# Side-chain substitutions in a nanobody directed at HPr

The target was the bacterial phosphocarrier protein HPr: MLSQEVVIRNRSGLHARPAACFVEEAKRFQCDLSIDLEGRKGNCKSVISLLKLGINAGATVRIEAAGCDEEAALSGLIAVLNRLTANEGES

The starting binder was a nanobody (VHH) of 123 residues: EVQLLESGGGEVQPGGSLRLSCAASGFTVSSSYMSWYRQAPGKQREWVSTIDPDGSTHYAESVKGRFTISRDNAKNTLYLQMSSLRAEDTAVYYCAKFIIYPRMTPSELLDYWGQGTLVTVKP

A model of the two together, with the target as the first chain:
């Protein structure tokens, strides 16, 4: 199991399109992927789960990956978060 | 061209009911995740409810049991039936869609929002 703390920096947070992007990346991997916001856990592979957490810009989340491809999954999700930040600043 | 047009907002007494509508054009509502969000003055946009393409419905805890999301595919329209309204439900309500396709990159995803409809629950 790997985990990493990340600050959500994109303007919209993990809502609507950004949430969909994050979930689609998570679904590429076999491992279990969870995200924690202030003790509340969500499933990274479920858009509804993320929406219920209410992850806004500036939030610090912990992403946990457990499984055969846990390293690739964590790296992939971090890369998506970085791209979301870059895209929302490139208008 | 995708367009979303909300209507049905207005003033209501506490405990009252309203039905919001979101007329969609340029896409089929049943093929997308369709959501309602709301924004009270000075606050961040808050998720309210979502209906999945397969018809499953989901609600924020603050509205569960009081609000019902639905759609009419023949009219290509999304609805939010609101009951037992409270002062804290006062907000501009937005209809939103997004498309999820396998292997889409973040830059290829499209977000569409209506202009919003104001709901005011009087004290």
């Amino acid at each position: 199991m790997l985990s990493q703390e990340v600050v959500i920096r994109n303007r919209s947070g993990l809502h609507a399109r950004p949430a969909a992007c994050f979930v689609e990346e998570a679904k590429r991997f076999q491992c279990d992927l969870s995200i924690d916001l202030e003790g509340r856990k969500g499933n990274c592979k479920s858009v509804i789960s993320l929406l219920k957490l209410g992850i806004n810009a500036g939030a610090t989340v912990r992403i946990e990956a457990a499984g055969c491809d846990e390293e690739a999954a964590l790296s992939g999700l971090i890369a998506v978060l970085n791209r979301l930040t870059a895209n929302e600043g490139e208008s | 061209e995708v367009q979303l047009l909300e209507s049905g907002g207005g003033e209501v007494q506490p405990g009252g009911s309203l039905r919001l509508s979101c007329a969609a054009s340029g896409f089929t509502v049943s093929s997308s995740y369709m959501s309602w969000y709301r924004q009270a003055p000075g606050k961040q946009r808050e998720w309210v409810s979502t209906i999945d393409p397969d018809g499953s419905t989901h609600y924020a805890e603050s509205v569960k049991g009081r609000f019902t999301i639905s759609r009419d595919n023949a009219k290509n329209t999304l609805y939010l039936q609101m009951s037992s309204l409270r002062a804290e439900d006062t907000a501009v309500y937005y209809c939103a869609k997004f498309i999820i396709y396998p292997r889409m990159t973040p830059s290829e995803l499209l977000d569409y929002w209506g202009q919003g409809t104001l709901v005011t629950v009087k004290p």

The site lay mostly on the helices of HPr. It combined nonpolar side chains, including A20, C21, V47, I48 and L51, with charged ones such as R17, E24 and K52. The nanobody approached it with CDR2, CDR3 and part of its framework. Residues are numbered sequentially along each chain, without an antibody numbering scheme.

All structures and outcomes described here were predicted by computation, and none was measured. Each trial altered the working design, meaning the best design up to that point, and was compared with it.

## CDR3 against the helix bearing R17

The first trial made F98V in CDR3, where the phenylalanine had rested against target A16, A20 and V47. The predicted result of F98V was that binding deteriorated. The variant could not be placed reliably on HPr, but valine was probably too short to fill the nonpolar space that the ring had occupied.

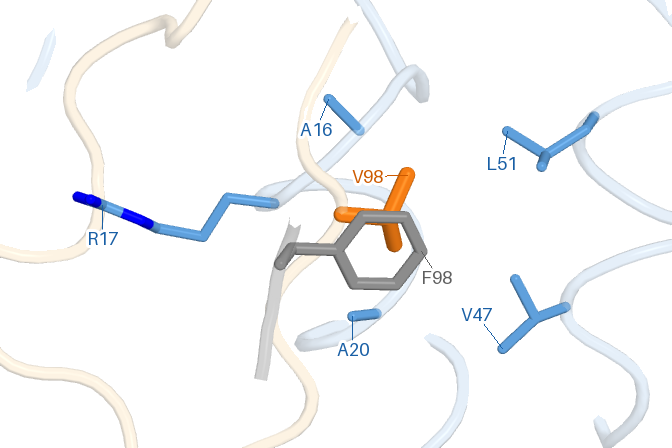
F98V is shown beside target A16, R17, A20, V47 and L51, with the old side chain in gray, the new one in orange and target residues in blue. In every panel, a dashed line is a polar contact in that particular model; only those that persist from model to model count as bonds in the text.

D111Y replaced a CDR3 aspartate that lay against target R17 and formed a hydrogen bond to its backbone. Under D111Y, the computed affinity moved downward. No dependable structure emerged, although a bulky tyrosine seemed unlikely to reproduce the geometry of that short polar contact.

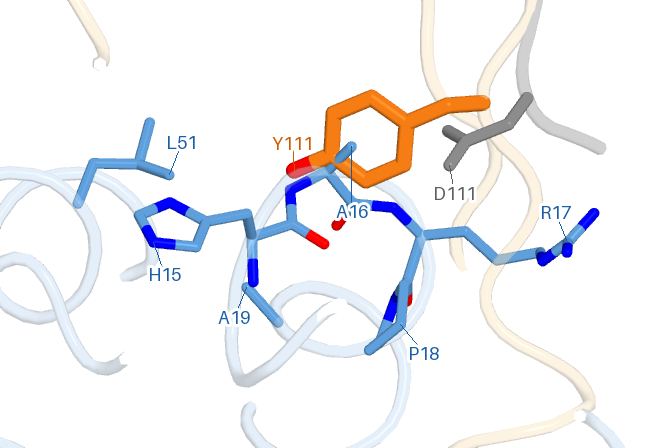
D111Y is overlaid on the earlier design's pose, near target H15, A16, R17 and P18.

R103D/L109I changed two CDR3 residues: R103 had only grazed target E24, while L109 had leaned on R17 and C21. The R103D/L109I variant, set against the working design, was predicted to be a stronger binder, and both substitutions were carried forward.

I109 kept the leucine's partners and added target A20, whereas D103 made no lasting contact. In the framework, Y37 gained a hydrogen bond to the backbone of target A16, and Q44 lost one to target N56. Binder P106 also parted from target R83. Isoleucine may have fitted the helix better, or the charge reversal may have settled the loop, but the trial did not separate these effects.

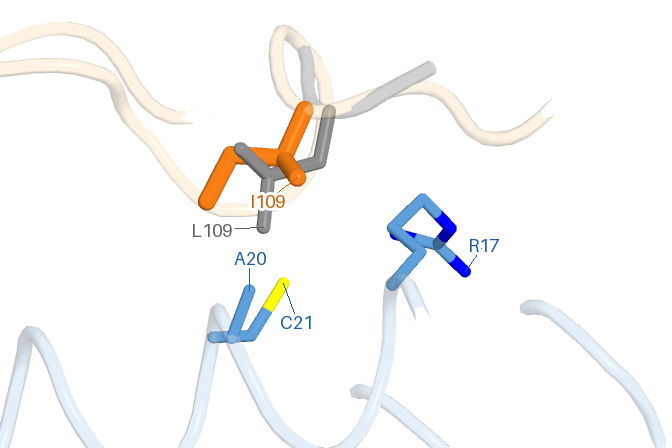
L109I is shown with target R17, A20 and C21.

## CDR2 at I48 and CDR3 at R17

D52N/D111T altered a CDR2 aspartate that brushed target I48, along with the CDR3 aspartate bonded to the backbone of R17. The expected effect of D52N/D111T was much weaker binding. The arrangement of the complex was uncertain. Loss of the backbone hydrogen bond was a plausible cause, though this pair alone could not establish it.

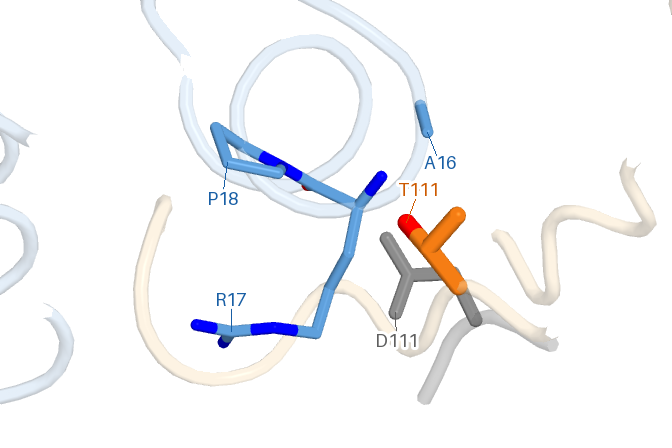
D111T is overlaid on the earlier design's pose, beside target A16, R17 and P18.

In T50E/I109D, the CDR2 threonine had been in contact with target I48, and the CDR3 isoleucine with R17, A20 and C21. When T50E/I109D was introduced, the modelled complex was far weaker and had no well-defined geometry. Each substitution brought a carboxylate toward nonpolar surface, where shedding water is costly, so either could have been responsible.

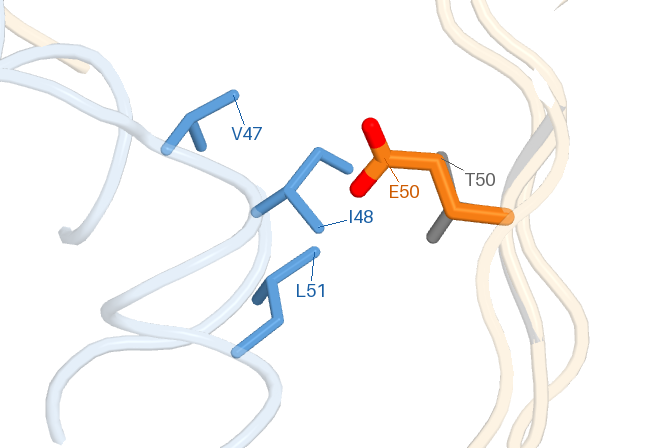
T50E is overlaid on the earlier design's pose, beside target V47, I48 and L51.

H58Y enlarged a CDR2 side chain that sat against target I48. For H58Y, the prediction was that binding deteriorated. The tyrosine's contacts could not be assigned, but the position may have lacked room for a longer ring system.

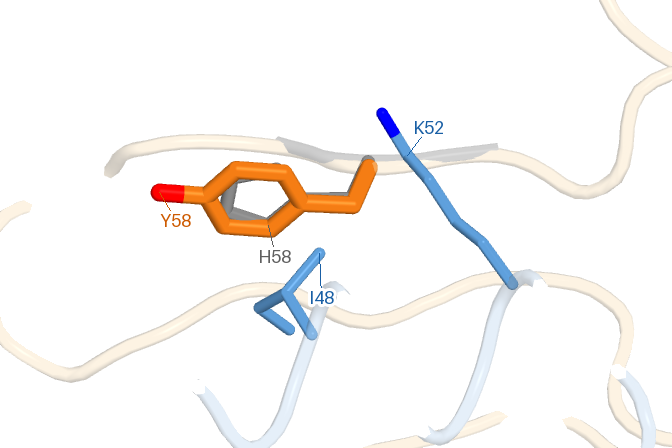
H58Y is overlaid on the earlier design's pose, with target I48 and K52.

L110Q put a polar amide in place of a CDR3 leucine that only skimmed target R17. Under L110Q, the predicted affinity hardly moved, and the working design kept its leucine. Glutamine touched R17 just as lightly, suggesting that this position contributed little to recognition.

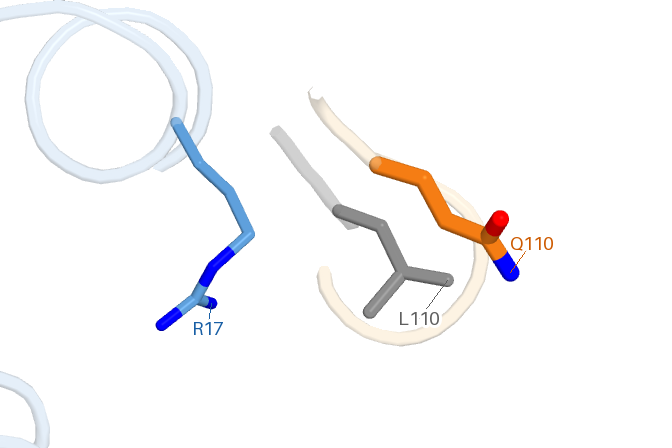
L110Q is shown next to target R17.

H58W exchanged the histidine beside target I48 for tryptophan. Set against the working design, the H58W variant was computed to be a much weaker binder. It yielded no trustworthy placement, but a greater penalty for tryptophan than for tyrosine was consistent with a size limit.

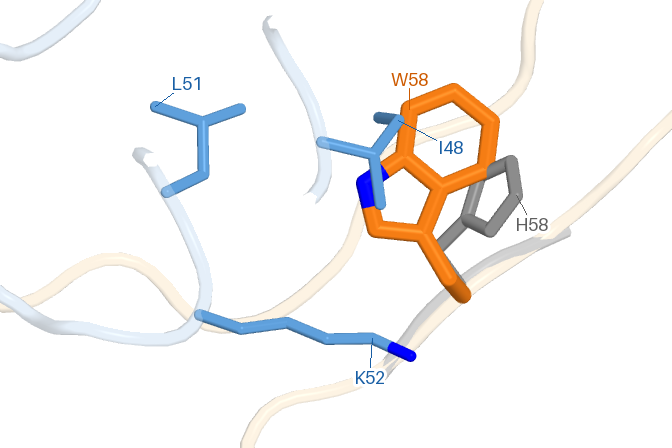
H58W is overlaid on the earlier design's pose, near target I48, L51 and K52.

## The surface around E24 and neighbouring contacts

I100M changed a CDR3 isoleucine that lay over target A20 and E24. The likely effect of I100M, as modelled, was stronger binding, and this variant became the working design. Methionine retained those contacts and extended to target V23 and V47. Its longer, unbranched chain apparently reached nonpolar surface that isoleucine could not.

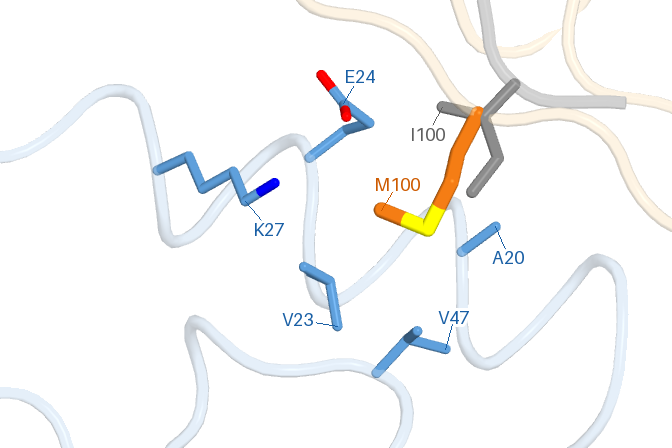
I100M is shown among target A20, V23, E24, K27 and V47.

H58W/Y101F replaced the histidine against target I48 and removed the hydroxyl from a CDR3 tyrosine in marginal contact with E24. When H58W/Y101F was introduced, the predicted complex was far weaker, and its structure remained unsettled. The earlier result for H58W alone was enough to account for this, leaving the effect of Y101F unknown.

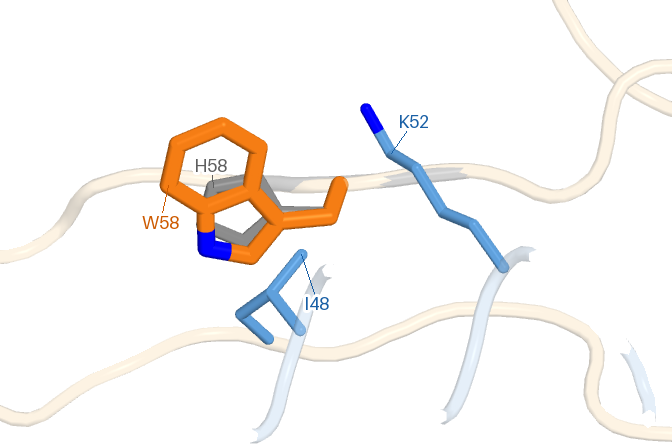
H58W is overlaid on the earlier design's pose, beside target I48 and K52.

M100F/L110Q altered the methionine spanning target A20, V23, E24 and V47, together with the leucine at the fringe of R17. The computed result of M100F/L110Q was that binding deteriorated. F100 traded target V23 for K27, and binder Y33 and F98 both lost contact with target V47. Q110 still only grazed R17. Since L110Q alone had been neutral in an earlier design, the likelier cause was the rigid ring disturbing its neighbours.

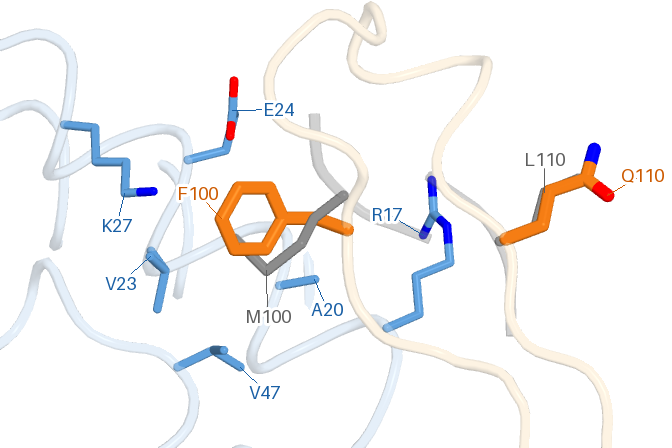
M100F and L110Q are shown with target R17, A20, V23, E24, K27 and V47.

D111T was next made alone, at an aspartate that touched target A16 and R17 and hydrogen-bonded to the R17 backbone. Under D111T, the modelled affinity moved sharply downward. No reliable contacts could be read, but threonine, branched close to the main chain, probably could not place an oxygen where aspartate had. This also suggested that D52N was not needed to explain the earlier paired result.

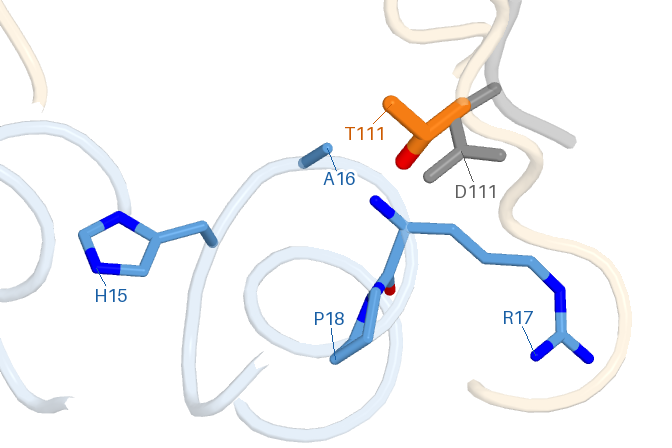
D111T is overlaid on the earlier design's pose, with target H15, A16, R17 and P18.

Y101S/P102D changed adjacent CDR3 residues, each in glancing contact with target E24. Against the working design, the Y101S/P102D variant was predicted to be a weaker binder. S101 still brushed E24 and D102 formed a salt bridge with target K27, but binder I109 drew away from target R17. The ion pair may have been insufficient to offset a loop loosened by losing its proline and aromatic ring.

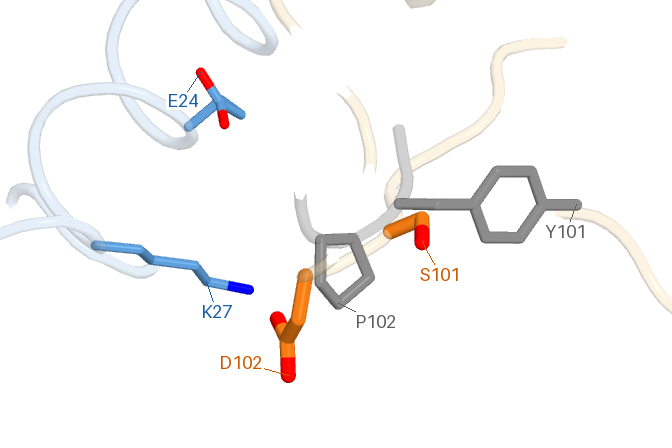
Y101S and P102D are shown near target E24 and K27.

## The CDR3 loop, CDR2 and the C-terminal helix of HPr

I99D put a charge in place of a CDR3 isoleucine that had no persistent contact with HPr. The expected effect of I99D was much stronger binding, and it entered the working design.

D99 itself scarcely reached target A20, so its own contacts did not explain the gain. Elsewhere in the loop, Y101 acquired a hydrogen bond to target R17, M104 settled against R17 and A20, and D111 no longer lay against R17. The aspartate may have acted indirectly, by favoring a CDR3 conformation that presented other side chains to the helix.

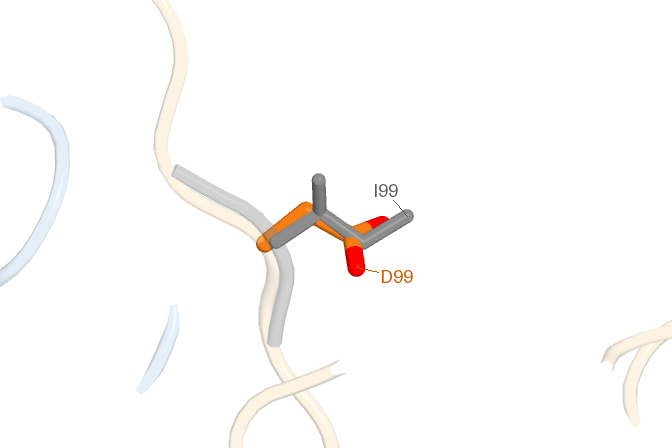
I99D is shown with no target residue close enough to be drawn.

H58Y was then made in this new background, where the histidine still met target I48. When H58Y was introduced, the computed complex was far weaker, with no credible binding geometry. The changes in CDR3 had apparently not relaxed the preference for the smaller ring in CDR2.

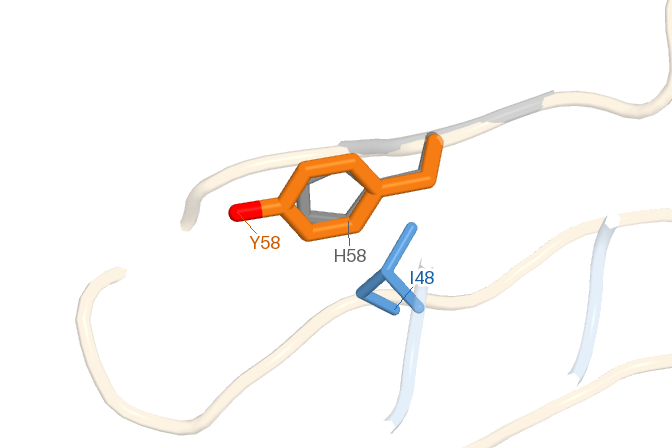
H58Y is overlaid on the earlier design's pose, next to target I48.

D111N neutralized the aspartate, which now lay near the like charge of target E88. For D111N, the prediction was that binding held about steady, and D111 was retained. Asparagine formed hydrogen bonds to E88 and to the backbone of target R17, without evident net gain. Although tyrosine and threonine had been tried in earlier backgrounds, the comparison suggested that shape and hydrogen bonding mattered more here than charge.

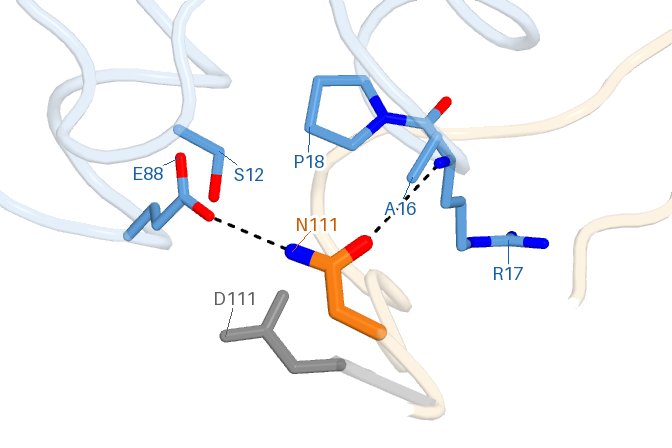
D111N is shown with target S12, A16, R17, P18 and E88.

M100V/P106W shortened the side chain covering target A20, V23, E24 and V47. It also replaced a CDR3 proline that rested on target R83 and L84 and hydrogen-bonded through its backbone to N87. Under M100V/P106W, the predicted affinity fell steeply.

V100 no longer reached V23, while W106 added target C21 and V80 but lacked the bond to N87. Binder Y101 lost its hydrogen bond to target R17, and M104 lost contact with target A20 and C21. Tryptophan may have crowded M104 aside while valine left surface uncovered, but their shares could not be separated.

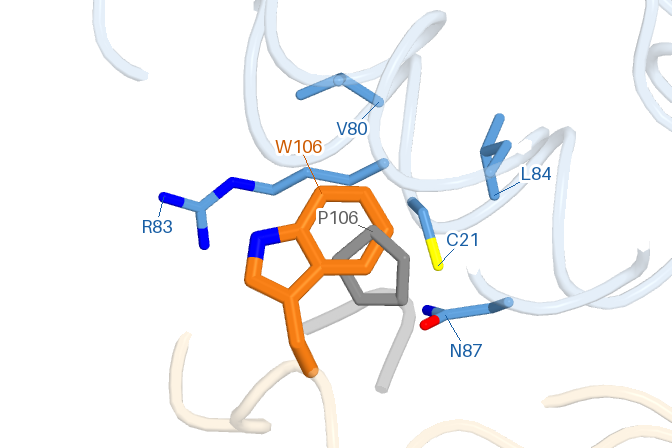
P106W is shown among target C21, V80, R83, L84 and N87.

## The interface as a whole

The best design of the series carried I99D/I100M/R103D/L109I and was predicted to bind far more strongly than the starting nanobody.

Its sequence was: EVQLLESGGGEVQPGGSLRLSCAASGFTVSSSYMSWYRQAPGKQREWVSTIDPDGSTHYAESVKGRFTISRDNAKNTLYLQMSSLRAEDTAVYYCAKFDMYPDMTPSEILDYWGQGTLVTVKP

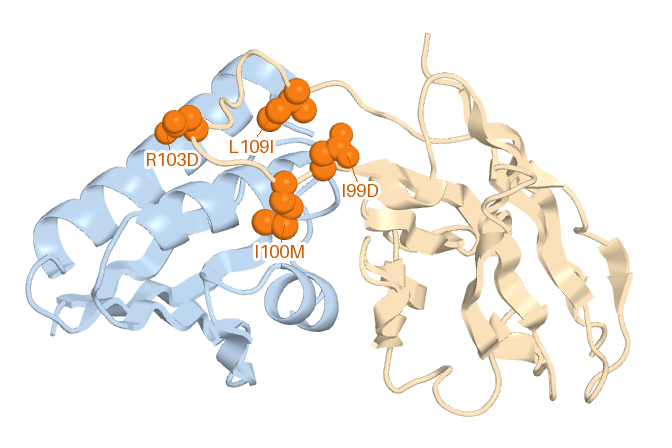
The whole final complex is shown with HPr in pale blue, the nanobody in pale orange and the side chains that differ from the start as orange spheres.

In this model, CDR3 carried much of the interface: F98, M100 and M104 covered the helix around target A20, Y101 hydrogen-bonded to R17, and P106 met R83, L84 and N87. In CDR2, T50 and H58 contacted target I48. The framework, which was not varied, placed W47 against target L51 and K52, Y37 and W113 at the loop bearing A16, and Q44 and R45 at the loop bearing N56.

For a binder of this site, the predictions favored an aromatic ring at position 98, a long, flexible nonpolar chain at 100, histidine at 58, and aspartate or asparagine at 111. They strongly favored aspartate over isoleucine at 99, probably for its effect on the loop. D103 and I109 were favored as a pair, while position 110 accepted leucine or glutamine. The predictions argued against larger rings at 58, valine at 98, and tyrosine or threonine at 111. On the less specific evidence of paired substitutions, they also disfavored acidic residues at 50 and 109, phenylalanine or valine at 100, and replacement of the prolines at 102 and 106.